# Editing a minibinder against a bacterial glutaredoxin

The starting design is a 64-residue minibinder with two helices, laid against a glutaredoxin family protein from Gammaproteobacteria.

Target: MAAAALQLFSRRGCHLCEDFERALQAWLEVHAPGLALEVIDIDGDEDLRKRYNADVPLLMLGDRLVLQYFFESDRMAQVVRQHV

Starting binder: NFFGFNLDDPDDYEFIKKKAKFYRKLAERYLKRLEKGPGKKQSPEQWEAEIASLKRFLEQVAKL

Predicted complex (target, then binder):
Amino acid sequence: MAAAALQLFSRRGCHLCEDFERALQAWLEVHAPGLALEVIDIDGDEDLRKRYNADVPLLMLGDRLVLQYFFESDRMAQVVRQHV
Amino acid sequence: NFFGFNLDDPDDYEFIKKKAKFYRKLAERYLKRLEKGPGKKQSPEQWEAEIASLKRFLEQVAKL
Repeated sequence: MAAAALQLFSRRGCHLCEDFERALQAWLEVHAPGLALEVIDIDGDEDLRKRYNADVPLLMLGDRLVLQYFFESDRMAQVVRQHV
Repeated sequence: NFFGFNLDDPDDYEFIKKKAKFYRKLAERYLKRLEKGPGKKQSPEQWEAEIASLKRFLEQVAKL
């Protein structure tokens, strides 16, 4: 892709994941509506489940770890500003 | 690396130190709720994994 997309590794039934995704989507809608977000359900792939089982929610931008477990808006703003 | 922050960067370190108490308390609230048992839509496996995530976070924040 010409521009990197955010990838949120997540799972159903996870309170941290649900709260993180809600906060992230709300933030993106206001501050970066053009930045694509892909939500990846780790339970849909055995290798992802084994890899990320206790590591979700995990937000990546390309190879960069952006945030894990708890959403933090100041960090999101920093990362988006640096992403050109 | 602390959950997306570079602790060798002084600005990141100071930011995390300021936020650590808030997120520690938030994680503890999630754990207290989870210790009552799995949520209504949550399988036992998902419940155990979420507890493990919160404990891992608390282990790392304690090292600050």

All structures and binding outcomes here come from computer prediction, and none is measured in the lab.

The binder's opening loop and the start of helix 1 sit by the target's L67, Q68 and R75. Further along, the binder's Y23, L26, A27 and Y30 gather around target F70. Helix 2 runs past the target's R12–L16 and N53–D55 segments and reaches Y69. Edits always name binder residues.

## Trial 1: L26H

Following L26H, the binder is predicted to bind much less tightly. Binder L26, in helix 1, packs against target F70, and with histidine there no reliable bound pose emerges. A small polar ring may be a poor substitute for leucine against this nonpolar surface. The starting sequence remains the working design.

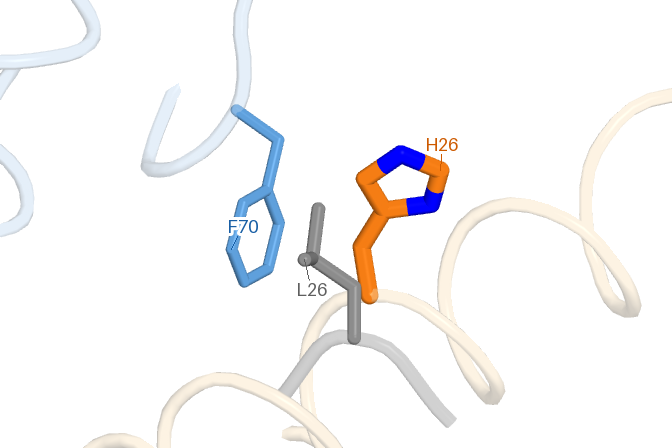
L26H beside target F70, with the old side chain gray, the new one orange and the target blue. These views use one predicted model apiece and draw its polar contacts as dashes; the text counts only contacts that most of the models share.

## Trial 2: F3Y + S53K + R56Q

The predicted grip of this variant loosens sharply. In the opening loop, Y3 keeps phenylalanine's packing on target Q68 and Y69 and adds a backbone hydrogen bond to Q68. In helix 2, K53 bonds to the backbone of target V56 instead of A54, while neutral Q56 gives up the salt bridge to target D55. The helix 2 changes are plausible culprits, but the edits cannot be separated, and none is kept.

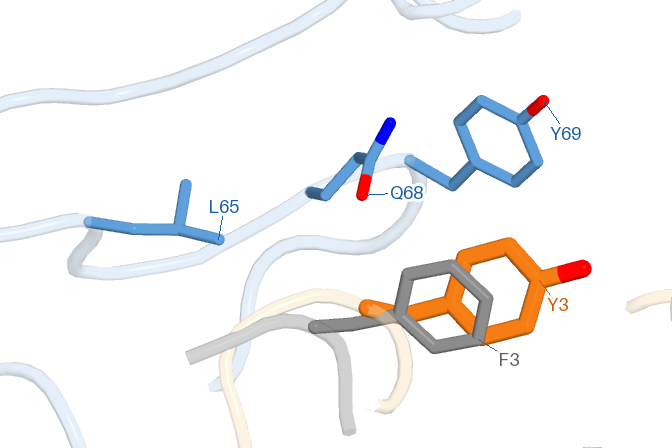
F3Y with target L65, Q68 and Y69.

## Trial 3: S53R

Modeled alone, S53R appears to impair binding severely. Binder S53 hydrogen-bonds to the backbone of target A54 and packs on Y69, whereas arginine yields no dependable pose. Serine can reach a backbone from very close range, so this spot probably lacks room for a long side chain. Serine stays.

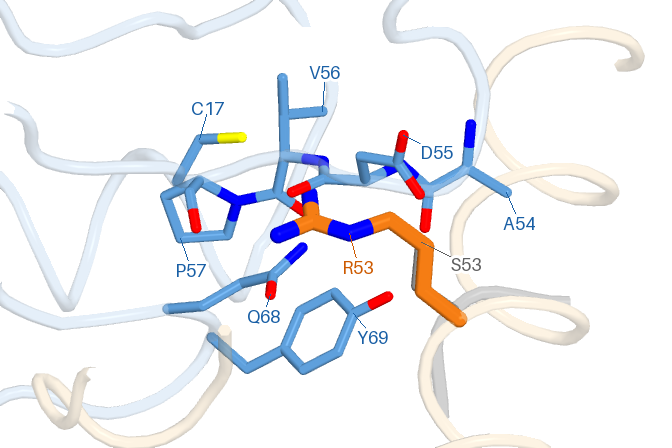
S53R overlaid near target A54, D55, V56 and Y69.

## Trial 4: Q42M

The complex bearing Q42M is likely far looser than the working design's. Binder Q42, in the loop between the helices, hydrogen-bonds to the backbone of target G13. Methionine is similar in size but lacks the amide, and the variant has no convincing placement. That suggests the polar tip matters, and the edit is dropped.

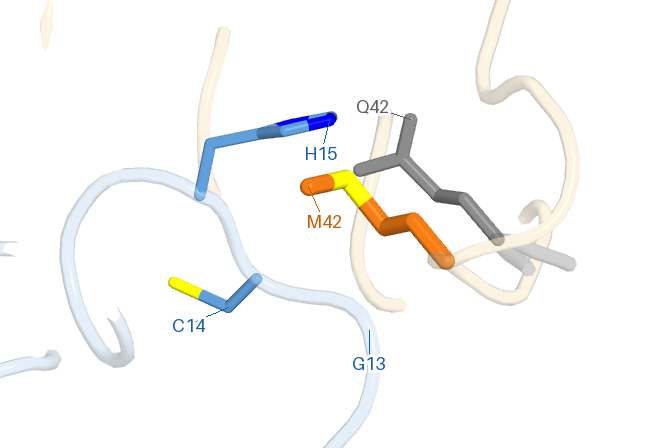
Q42M overlaid near target G13, C14 and H15.

## Trial 5: N1S + A27Y + E50D

Judged against the working design, this variant's predicted hold is much looser, and its pose is uncertain. Binder N1 only grazes target L65, but A27 packs on F70, where tyrosine could crowd it. Binder E50, in helix 2, hydrogen-bonds to the backbone NH groups of target H15 and L16. Such groups at the start of a helix suit a carboxylate, and the shorter aspartate may not reach them. All three edits are discarded.

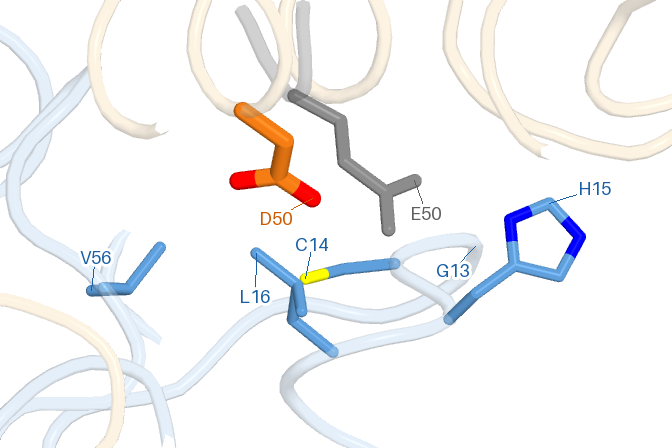
E50D overlaid near target C14, H15 and L16.

## Trial 6: A49V + E50N + L54I

These helix 2 edits hurt computed binding badly, leaving no trustworthy pose. Binder A49 packs on target N53 and L54 on target L16, and both replacements branch next to the backbone, which helices tolerate less well. Asparagine also removes E50's charge and shortens its reach. Any of these could contribute, and the working design stands.

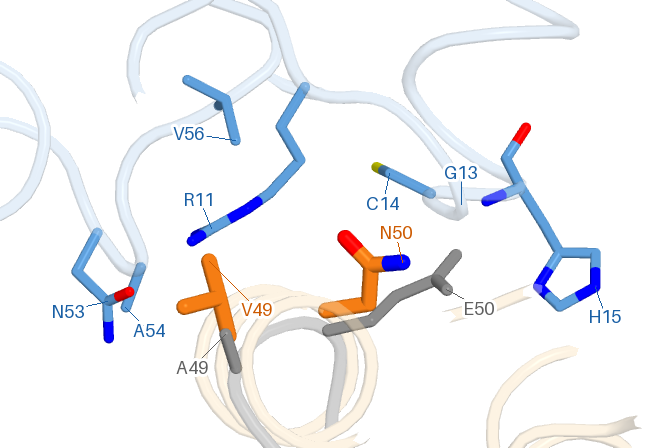
E50N and A49V overlaid near target R11, C14, H15 and N53.

## Trial 7: G4L

With G4L, the binder is expected to bind more tightly. Glycine in the opening loop offers a backbone hydrogen bond to target R75. Leucine instead packs on target F70, and the added nonpolar contact plausibly explains the gain. Other contacts shift too: binder K19 gains a salt bridge to target D74, and binder A49 moves from target N53 to R11. G4L joins the working design.

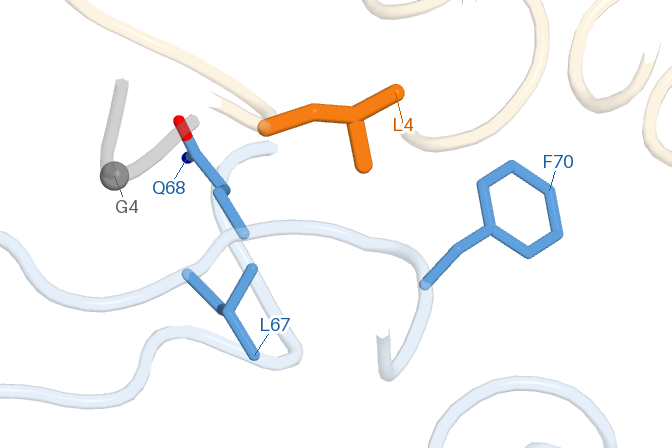
G4L with target L67, Q68 and F70, the old binder overlaid on the new pose.

## Trial 8: L4G + N6D + K19R

The modeled grip loosens greatly, and no clear pose remains. L4G removes the leucine from target F70, while N6D adds charge at a loop position with no lasting target contact. K19R alters the helix 1 residue paired with target E72 and D74. Undoing the previous gain probably costs something, though the other edits may share the blame. None carries forward.

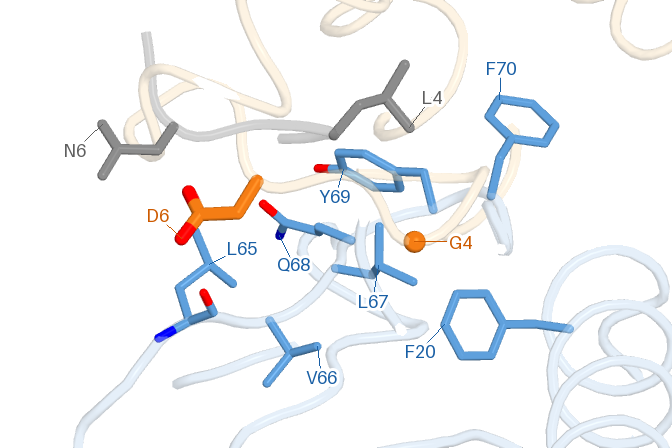
L4G and N6D overlaid near target L67, Q68, Y69 and F70.

## Trial 9: L34I + Q42M + A52N

In the model, this combination appears to weaken binding substantially. I34, in helix 1, packs on target H15, which leucine only brushed. N52, in helix 2, loses alanine's faint contact with target A54. M42 merely skims target G13–H15 and lacks glutamine's hydrogen bond, consistent with trial 4. The set is dropped.

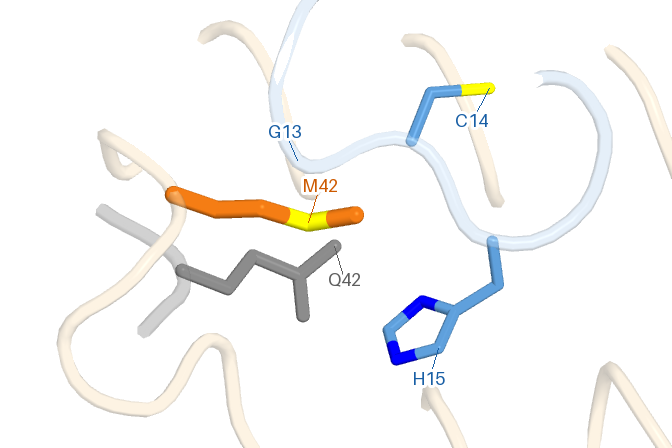
Q42M with target G13, C14 and H15.

## Trial 10: F2E + E50S + S53V

This complex is likely much looser than the working design's. E2 loses phenylalanine's light touch on target L65 and Q68. S50 still bonds to target H15 but no longer to the L16 backbone. V53 packs more widely, reaching target C14 and L16, yet forfeits serine's hydrogen bonds to the A54 and V56 backbone. Extra packing seems not to repay the lost polar contacts, and the edits are set aside.

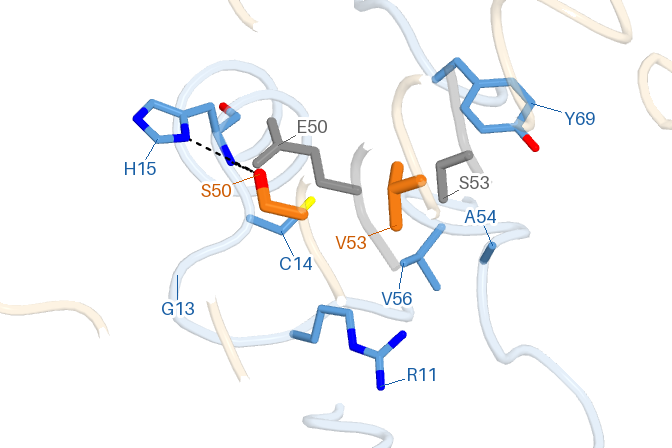
S53V and E50S with target C14, H15, A54, V56 and Y69.

## Trial 11: N1D + Q42N + F57Y

Against the working design, the predicted hold is far looser. D1 grazes target R51 and D55 instead of L65. N42 preserves the bond to target G13, and Y57, in helix 2, still packs on target Y69 and F70. Elsewhere, binder Y23 loses its bond to the target's F71 backbone, but the contacts do not clearly explain so large a drop. Nothing is kept.

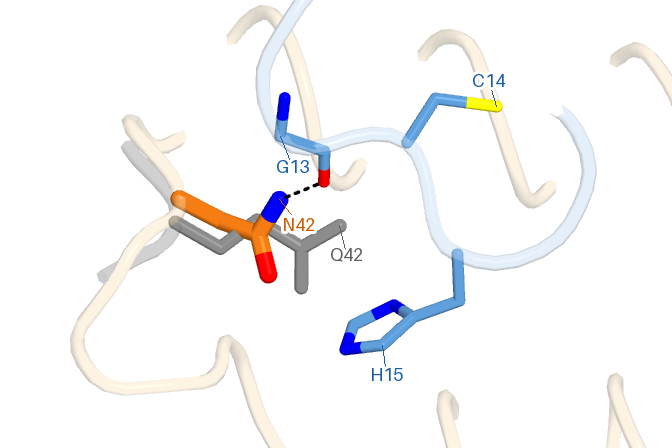
Q42N with target G13, C14 and H15.

## Trial 12: K19N + L26Y + A52M

Together, these edits help predicted binding. N19 trades lysine's salt bridges with target E72 and D74 for a hydrogen bond to the Q68 backbone. Y26 keeps the packing on target F70 and adds a hydrogen bond to H15. Unlike the histidine of trial 1, tyrosine offers a broad nonpolar ring with a polar tip. M52 packs on target A54, which alanine hardly reached.

The pose also shifts, with binder F5 gaining packing on target L65 and L67 and binder D11 bonding to R75. No edit can be credited alone, and all three enter the working design.

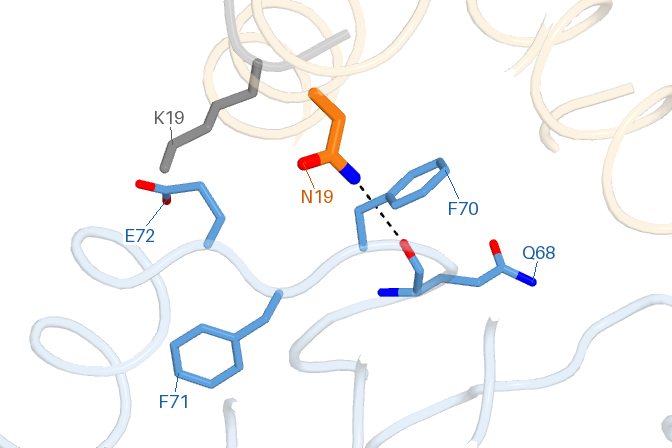
K19N with target Q68, F70, F71 and E72, the old binder overlaid on the new pose.

## Trial 13: F15I + E50D + F57W

Following these edits, the binder is predicted to bind far less tightly. W57 retains the packing on target Y69 and F70, but I15, in helix 1, loses phenylalanine's contact with L67. D50 only brushes target G13–H15, without glutamate's backbone bonds, supporting the idea that reach matters there. Binder D11 and D12 also lose their links to target R75. The working design is unchanged.

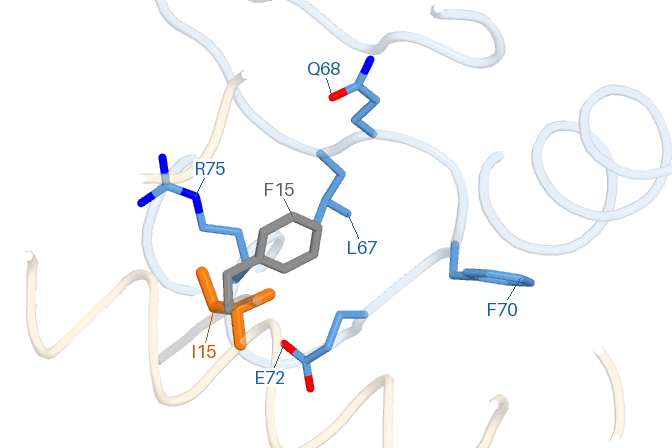
F15I with target L67, E72 and R75.

## Trial 14: K18R + Q46T + S53L

The computed grip loosens drastically, with no reliable pose. Binder K18, in helix 1, forms a salt bridge with target D74, which arginine could in principle preserve. In helix 2, threonine may be too short for Q46's bond to the target's R12 backbone, and leucine puts bulk in place of S53's hydroxyl. The latter fits the earlier results at 53, though it is not isolated here. All are dropped.

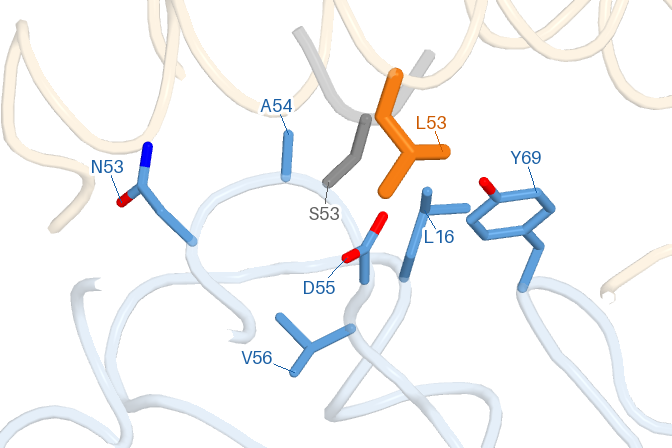
S53L near target L16, A54, V56 and Y69.

## Trial 15: A49E

Modeled by itself, A49E appears to impair binding heavily. Binder A49 packs on target R11, so glutamate might seem a natural partner, but it makes no stable target contact. Binder E50 also loses its packing on target L16, and binder N19 its bond to Q68. The larger, charged side chain may disturb how the binder sits, so alanine stays.

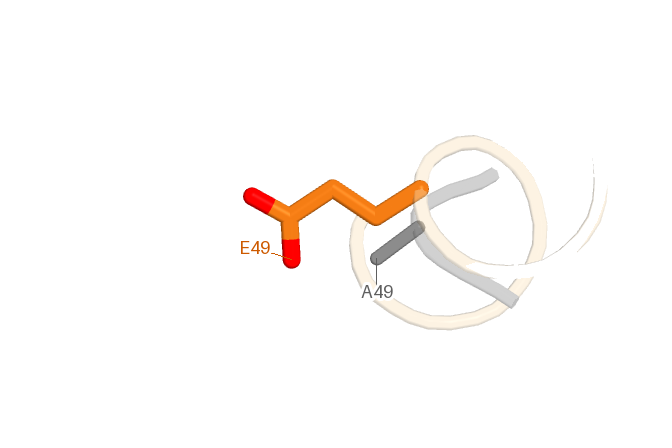
A49E, with the old binder overlaid on the new pose and no target residue near enough to draw.

## Trial 16: F5I + F15P + E50Y

The complex with these edits is likely far looser, and its pose is unresolved. Binder F5 and F15 both pack on target L67 and R75. Isoleucine shrinks the first, and proline removes the second's ring while probably distorting helix 1. Tyrosine cannot mimic E50's carboxylate at target H15 and L16. None is adopted.

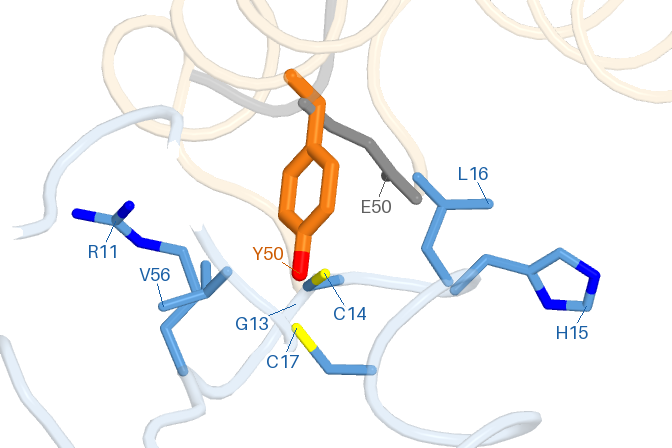
E50Y overlaid near target C14, H15, L16 and C17.

## What this target wants

The best design is that of trial 12, carrying G4L + K19N + L26Y + A52M. It is predicted to bind much better than the start, with a confidently modeled interface.

Final binder: NFFLFNLDDPDDYEFIKKNAKFYRKYAERYLKRLEKGPGKKQSPEQWEAEIMSLKRFLEQVAKL

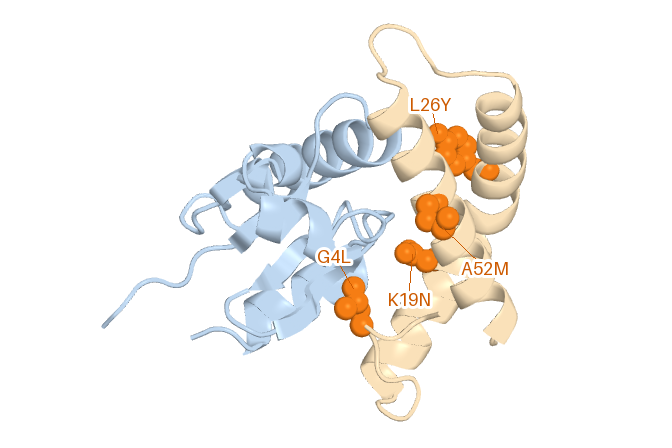
The final complex, with the target pale blue, the binder pale orange and the changed side chains as orange spheres.

The predictions favor nonpolar cover for the target's L65–F70 stretch, supplied by binder F5, F15, Y23, Y26 and F57. Leucine at binder position 4 improves on glycine, although its F70 contact is not prominent in the final pose. N19, Y26 and M52 are favored as a set.

They also favor well-placed polar groups against the target's backbone: binder Q42 at G13, Q46 at R12, E50 at H15 and L16, and a small S53 at A54 and V56. Every variant replacing E50 fares much worse, though always alongside other edits. Binder D12, K18 and R56 add salt bridges to target R75, D74 and D55 respectively, but their individual worth is untested.

The clearest things to avoid, each predicted to be harmful on its own, are histidine at binder position 26, methionine at 42, glutamate at 49 and arginine at 53.